A binder for this site on the UPF0179 protein Cmaq_1008, from Thermoproteaceae, faced a problem of mixed chemistry. Aliphatic side chains, prolines and tyrosines lay among lysines and arginines, many of them on loops. Covering the nonpolar surface meant also accommodating charges and backbone groups that would otherwise be bonded to water.

Target sequence: MVTVTLISKPQARVGGNFRVIKIPEECYRCKLYGICMGRLRPGRAYRITEVRPLKYPSPYKCLLNGDEMVPVVVEEENLILPIKLPYIIEGSITSFDKSWCICHPCPSEEALPSRVKIIKVIDRRQCGSGWFFLVEAKPLD

Starting nanobody: QVQLVESGGGLVQPGRSLRLSCAASGYNIGDDIMAWYRQAPGKQRELVASITPGGSTDYADSVKGRFTISRDNGKNTVYLQMNSLKPEDTAVYYCNVALYDYWGQGTQVTVSS

Backbone model:
């Protein structure tokens, strides 16, 4: 079962994506918080897999911009993460160590997964006197 | 399997009151916005009242001060108290869980002198 949230009607299309950088302060006071931004993690990106347009006029309006809001089903997008291990295998599951983020920008600490599935090795890059793998990874948490 | 069942409709004279109930099963109503909509013959279905998980309520202008939405999470039931009923309140009333597009079958309210 996937996450259901609200998004502005103009952005509500299957295949659309968005990133939650920082939850606006106004959203914490919005009556829709718990079914909108409160279901999303800062620092994560999402892809819309289903749009559930309301058949009838609804009370869902965004406090920030007044847009009509529409329920959507979203999946988290994969992350781009540094992995500082001697080698890695695509398709394997590994624990993520946040100390590796010194080698490459990471999502905020609150958004970092503890475990990931390695989807694709993108590159191998230098970090100090050593090396790391830059990967596309599916967060398991 | 989510099921919403409305009840409490009927034929009443203007100025009287009715209380509608919406019993839910297979879903915890406390987690989402619950709403009442109504549809008069030949008209589009319109929002009447809504209640958020936090208890904030909203009402159509035509019913403010007369209708009250409430919720009993222990009974998994949403209510619509309808006071001072008018002929223009005549409609089929529907219960809705907006995030999942779940609807009841409706209950008829007829206000006739």
């Amino acid at each position: 079962m996937v996450t259901v949230t609200l998004i502005s009607k103009p952005q509500a299309r299957v295949g659309g994506n968005f990133r939650v950088i920082k939850i606006p302060e106004e959203c914490y006071r919005c009556k829709l918080y718990g079914i909108c931004m409160g279901r999303l993690r800062p620092g994560r990106a999402y892809r819309i897999t289903e749009v559930r347009p309301l058949k009838y006029p609804s009370p869902y309006k965004c406090l920030l911009n007044g847009d009509e809001m529409v329920p959507v089903v979203v999946e988290e997008e994969n992350l781009i993460l540094p992995i500082k291990l001697p080698y890695i295998i695509e398709g394997s599951i590994t624990s993520f160590d946040k100390s590796w983020c010194i080698c490459h920008p990471c999502p905020s600490e609150e958004a970092l997964p503890s475990r990931v599935k390695i989807i694709k090795v993108i590159d191998r890059r230098q970090c100090g006197s050593g090396w790391f793998f830059l990967v596309e990874a599916k967060p398991l948490d | 399997q989510v099921q919403l069942v409305e009840s409490g409709g009927g034929l009443v004279q203007p100025g009287r009151s009715l209380r509608l109930s919406c019993a839910a099963s297979g879903y915890n109503i406390g987690d989402d916005i619950m709403a009442w909509y109504r549809q008069a013959p030949g008209k589009q279905r319109e929002l009447v009242a809504s209640i958020t998980p936090g208890g904030s309520t909203d009402y159509a202008d035509s019913v403010k001060g007369r209708f009250t939405i409430s919720r009993d999470n222990g009974k998994n039931t949403v209510y619509l108290q309808m006071n001072s009923l008018k002929p223009e309140d005549t409609a089929v009333y529907y219960c809705n869980v907006a995030l999942y597009d779940y609807w009841g079958q409706g209950t008829q309210v007829t206000v006739s002198s």

All structures and binding outcomes here were computed, and none was measured. Residues are numbered sequentially along each chain, without an antibody numbering scheme. Every mutation was made in the nanobody, on the best design so far, called the reference. The first reference was the starting sequence, which could not be placed reliably on the target.

Set against the reference, the CDR3 mutant L99V/Y100I underperformed in the prediction. It shortened one aliphatic side chain and replaced an aromatic ring with a branched one. Neither design had a dependable binding mode, so contacts could not explain the difference.

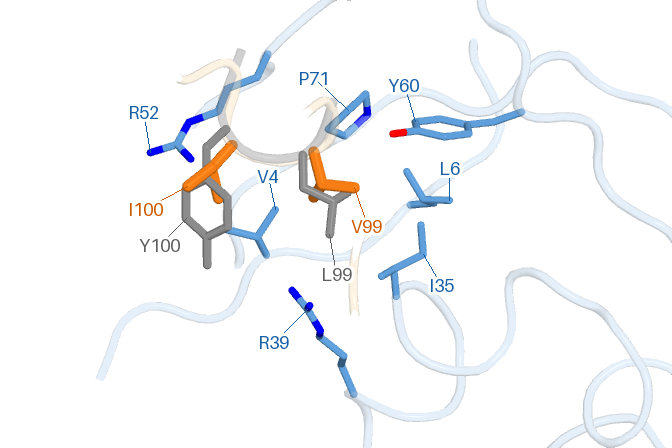
L99V and Y100I near target V4, L6, I35 and R52, with old side chains gray, new ones orange and target residues blue, as in all close-ups. Each close-up shows one of several predicted models, with close polar atoms joined by dashes; only those that persist from model to model count as bonds in the text.

T52S in CDR2 with D101F in CDR3 probably impaired binding, according to the model. The pair removed a methyl group and traded a carboxylate for a phenyl ring. The added hydrophobic surface brought no defined complex, and the starting sequence remained the reference.

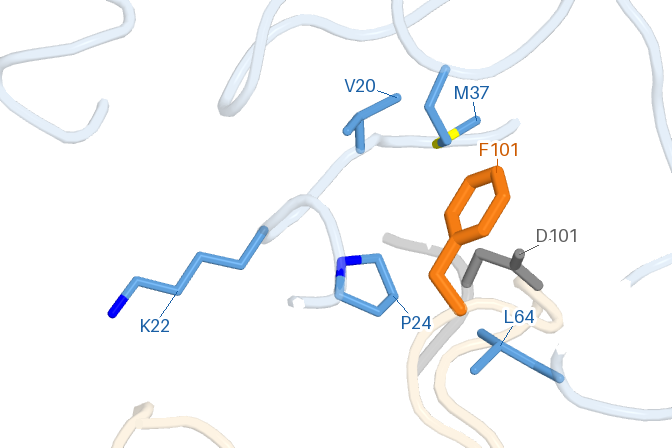
D101F near target V20, K22, P24, M37 and L64, with the old binder laid onto the new pose.

Should D58I and A98Y be adopted, the calculation said, the target would be held more tightly. A well-defined complex appeared. In CDR2, I58 lay against target P59 and Y60. In CDR3, Y98 reached target L6, L54, S58 and Y60, and hydrogen-bonded to target S58 and the backbone of M69. Tyrosine plausibly suited this spot because its ring could cover nonpolar surface while its hydroxyl found polar partners, though the mutations were not tested separately. Both were carried forward as the new reference.

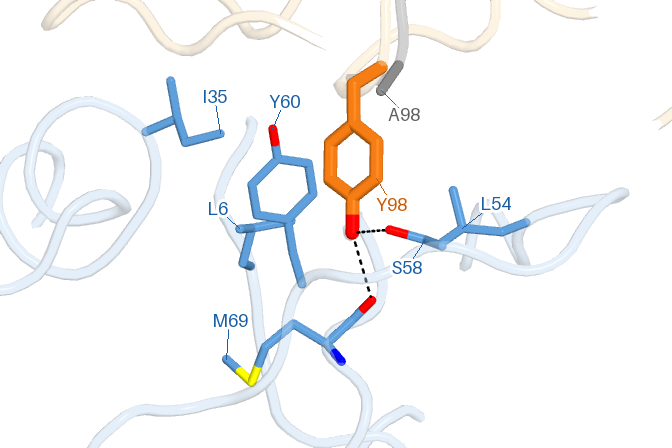
A98Y among target L6, I35, L54, S58, Y60 and M69.

Predicted effect on affinity of S56K with L99Y: strongly detrimental. In the reference, S56 of CDR2 had rested against target K31, while L99 had nestled among target V4, L6, I35 and P71. The mutant had no trustworthy pose. Lysine beside lysine may have been repulsive, or tyrosine may have fitted the aliphatic patch poorly. Neither mutation was kept.

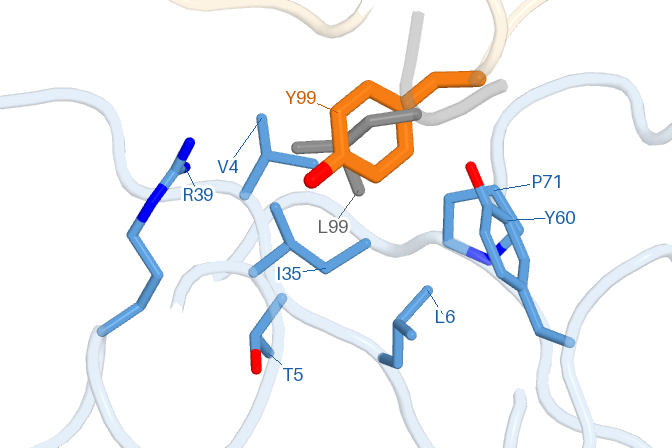
L99Y beside target V4, L6, I35, R39 and P71.

Compared with the reference, the CDR1 mutant D32N/I33W fell far behind in the prediction. D32 had only grazed target I35, whereas I33 had sat against both I35 and Y60 of the target. After mutation the binding mode was uncertain. An indole may have been too large for that space, although the lost charge at 32 could also have mattered.

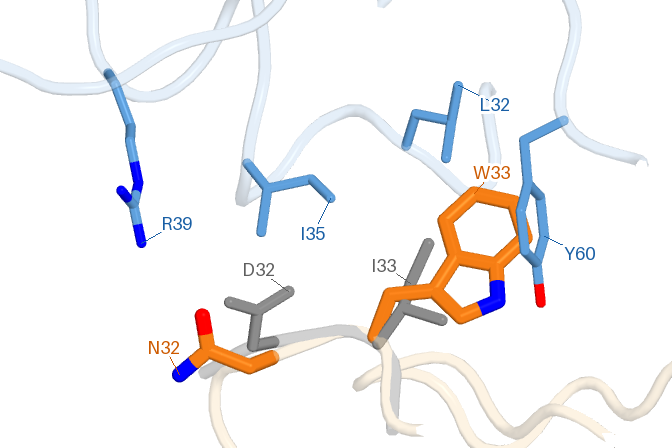
I33W and D32N near target L32, I35, R39 and Y60, with the mutant laid onto the earlier design's pose.

Y98T with L99G probably weakened binding a great deal, as modelled. Threonine was too short to span the surface that Y98 had covered, from target L6 to Y60, and glycine left nothing to fill the aliphatic patch under L99. Glycine may also have loosened the loop. With both side chains cut back, the complex was no longer well defined.

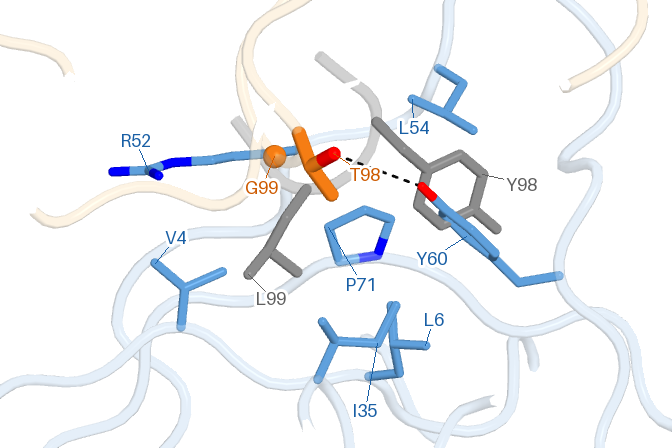
Y98T and L99G facing target V4, L6, I35, L54, Y60 and P71.

Were Y100L adopted, the target was expected to be held about equally tightly. Y100 in CDR3 had leaned on target V4 and R52, while leucine merely brushed R52. Giving up the ring at so little cost suggested that its contacts contributed little. The reference stayed as it was, with Y100.

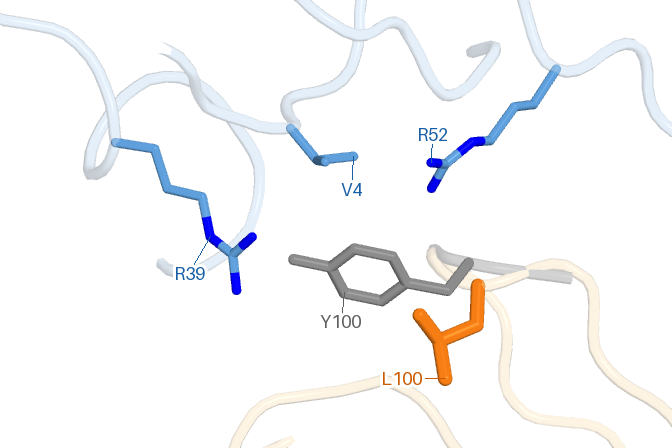
Y100L near target V4, R39 and R52.

Computed effect on affinity of S50P with Y100D: severely detrimental. S50 in CDR2 had both touched and hydrogen-bonded to target Y60. Proline lacked the hydroxyl and could have distorted the strand. Aspartate at 100 might have paired with target R52, but no reliable pose remained to show it. Because position 100 had tolerated leucine, S50P was the likelier cause, though a charge at 100 was not cleared.

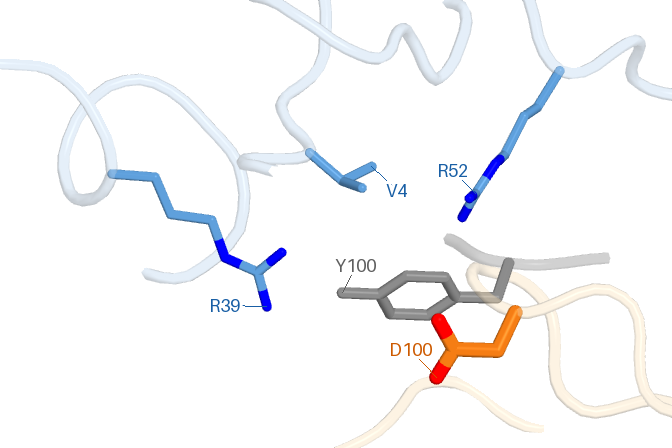
Y100D near target V4, R39 and R52.

Against the reference, I58D/Y98P came out roughly level in the prediction. The restored D58 left target P59 and Y60 and formed a salt bridge with target K31. P98 lay against P59 and Y60, without the tyrosine's hydrogen bonds. The surroundings shifted too: binder I33 gained target L32 and P59, binder T52 met target K31, and binder S50 lost its hold on Y60.

This mutant differed from the starting sequence only by proline at 98, which pointed to that position as important for establishing a pose. A rearranged interface apparently compensated for the missing tyrosine, but offered no advantage, so I58 and Y98 were retained.

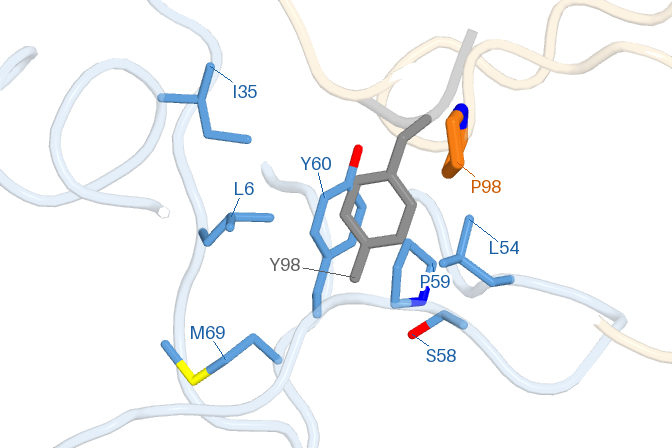
Y98P among target L6, L54, S58, P59, Y60 and M69.

D31L in CDR1 with Y98R probably cost much of the predicted binding. D31 had made only glancing contact with target I35 and R39. Arginine at 98 put a flexible, charged side chain where a ring had met target L6, L54 and Y60, and the pose became unreliable. Burying that charge was a plausible cause, as was losing an acid near R39.

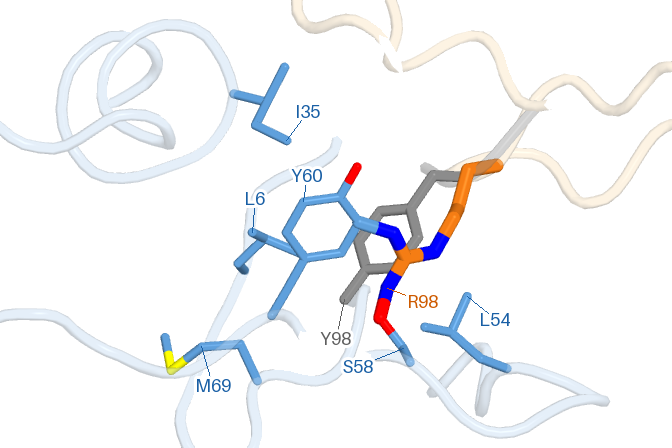
Y98R among target L6, I35, L54, S58, Y60 and M69.

Should T52I and S56Q be adopted, the modelled hold on the target would be weaker. In the reference, T52 had contacted target Y60 and S56 had contacted target K31. Both CDR2 replacements were larger, and the mutant could not be positioned with confidence. Crowding was possible at either site, and the pair was dropped.

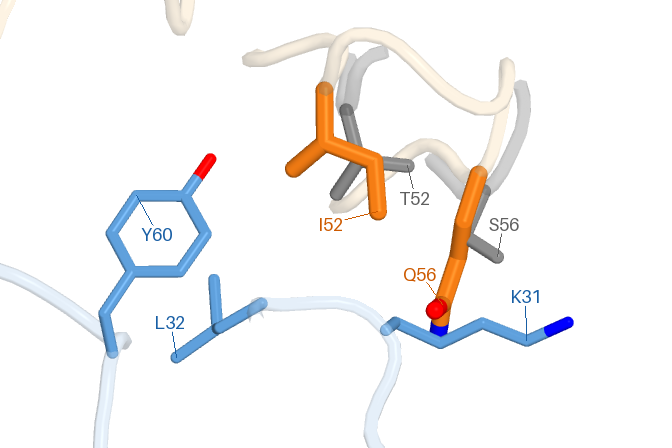
T52I and S56Q beside target K31, L32 and Y60.

Expected effect on affinity of D32N with L99I: heavily detrimental. Both changes looked conservative, yet the defined binding mode vanished. Isoleucine branches closer to the backbone than leucine and may have fitted target V4, L6, I35 and P71 less well. D32N had also been part of an earlier large loss, however, so it could have been responsible despite its slight contact with target I35.

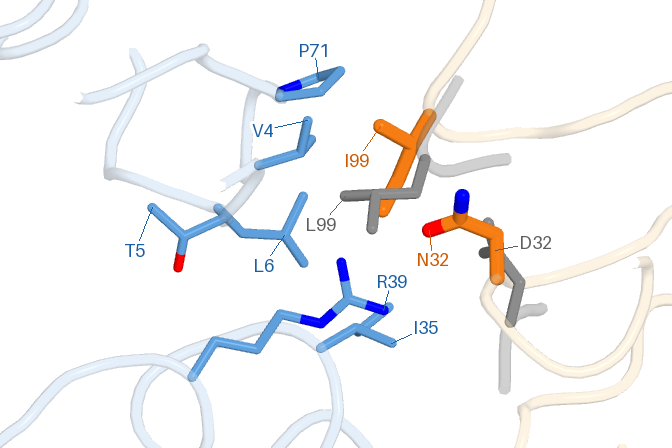
L99I and D32N near target V4, T5, L6, I35, R39 and P71.

Set beside the reference, S56D/N96W outperformed it by a wide predicted margin. D56 lay against target K31, as serine had. The opposite charges were presumably favorable, although no salt bridge was seen. In CDR3, N96 had had no steady partner, and W96 lightly touched target L54 and S58.

Those small direct changes hardly explained so large a gain, but the neighboring residues also moved. Binder Y98 gained target L32 and I35, and binder L99 exchanged target P71 for R39, suggesting that CDR3 had settled differently. Neither mutation could be credited alone, and both entered the new reference.

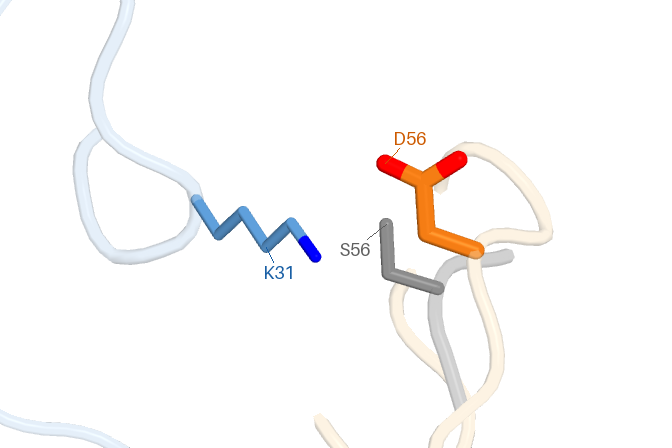
S56D beside target K31.

D31T with T52H probably impaired binding severely, by the calculation. Here the complex remained defined. T31 skimmed target I35 just as aspartate had. H52 gave up the threonine's contact with target Y60 and instead lay against target K31, hydrogen-bonding to its backbone. The new bond did not rescue the mutant, perhaps because the contact with Y60 or the charge at 31 was worth more.

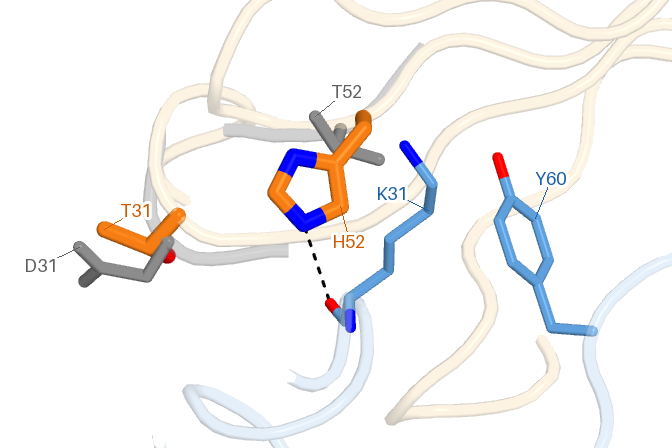
T52H and D31T, shown with target K31 and Y60.

Were D32E and Y100F adopted, the target was predicted to be held far more weakly. D32 had been at the fringe of target I35, and Y100 had rested on target V4. Adding a methylene and removing a hydroxyl left no credible pose, which those contacts did not explain. Position 32 again came under suspicion, this time with its charge intact, so the exact shape of aspartate may have mattered to CDR1.

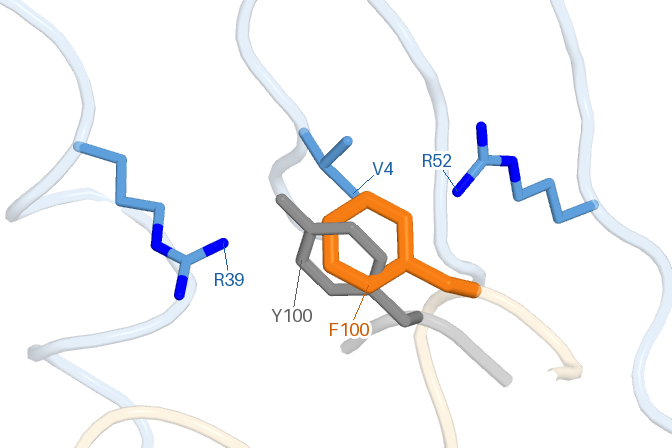
Y100F near target V4, R39 and R52.

Predicted effect on affinity of Y100L, now alongside D56 and W96: beneficial. Leucine again gave up target V4 and made only light contact with target R52. This time the backbone of binder L99 gained a hydrogen bond to R52, while binder Y98 lost target L32. The smaller side chain may have let the loop approach the arginine. A mutation that had been neutral thus helped in a different background, and it joined the reference.

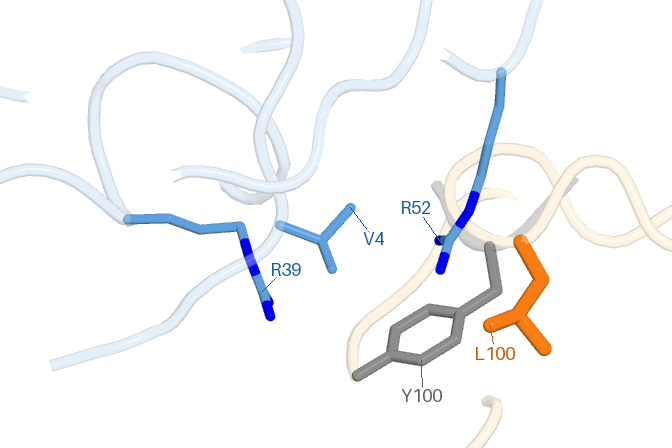
Y100L beside target V4, R39 and R52.

Relative to the reference, Y98E underperformed badly in the prediction. Y98 had by then been in contact with target L6, I35, L54, S58, Y60 and P71, keeping its hydrogen bonds to S58 and the M69 backbone. With glutamate, no dependable pose was found. This single mutation isolated position 98: a carboxylate was presumably costly to bury in a largely nonpolar hollow that had accepted the uncharged tyrosine and, with rearrangement, proline.

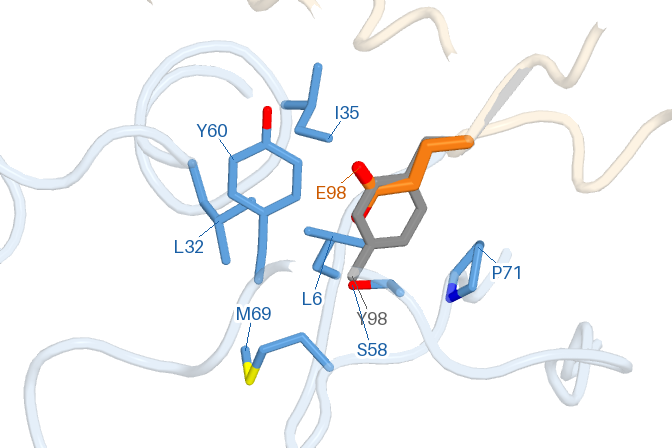
Y98E among target L6, I35, S58, Y60, M69 and P71, with the mutant laid onto the earlier design's pose.

I58E with L100W probably reduced binding sharply, as computed. E58 formed a salt bridge with target K31 and kept Y60, but lost P59. W100 pressed more fully against target R52 than leucine had, and binder D101 gained a hydrogen bond to the backbone of target K55. These attractive-looking contacts did not explain the loss. Glutamate may have crowded the charge of binder D56, or the indole may have disturbed CDR3. The reference was unchanged.

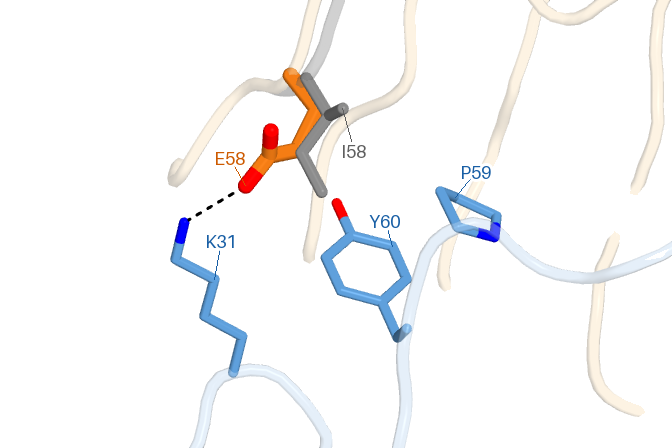
I58E beside target K31, P59 and Y60.

The best design overall carried S56D, D58I, N96W, A98Y and Y100L. It had a confidently modelled interface and was predicted to bind far better than the starting nanobody.

Final sequence: QVQLVESGGGLVQPGRSLRLSCAASGYNIGDDIMAWYRQAPGKQRELVASITPGGDTIYADSVKGRFTISRDNGKNTVYLQMNSLKPEDTAVYYCWVYLLDYWGQGTQVTVSS

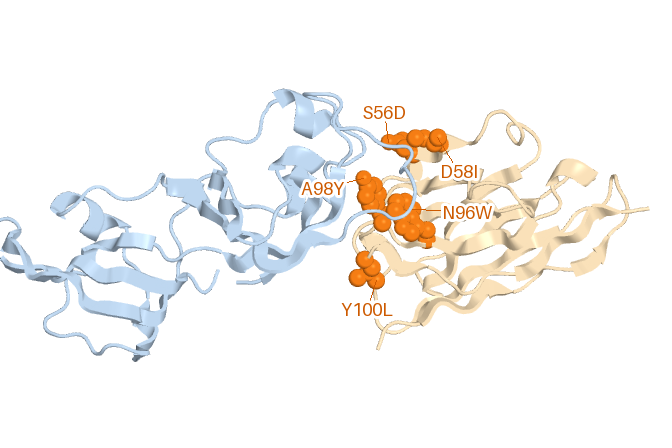
The final complex, with the target pale blue, the binder pale orange and the side chains that differ from the start as orange spheres.

The predictions favored an interface centered on CDR3. Position 98 was best served by tyrosine, filling the hollow around target L6, I35, L54, Y60 and P71 and bonding to S58 and the M69 backbone. Leucine at 99 covered target V4, T5, L6, I35 and R39, with its backbone bonded to R52. Leucine was preferred at 100 once the pair of D56, beside target K31, and W96, against target S58, was present.

Target Y60 was the other focus, surrounded by binder I33, S50, T52 and I58. The favored side chains there were compact and nonpolar at 33 and 58, and small and hydroxyl-bearing at 50 and 52. The framework extended the interface along the same target loop: binder R45 and W103 met Y56, binder Y37 bonded to the P57 backbone, and binder L47 lay against P59.

The clearest thing the predictions disfavored was charge at 98. On the weaker evidence of paired mutations, they also argued against replacing L99, D31 or D32, adding bulk at 33, 52 or 100, and placing proline at 50 or lysine at 56. A new salt bridge or hydrogen bond was not enough to improve predicted binding in mutants that gave up existing contact with target P59 or Y60.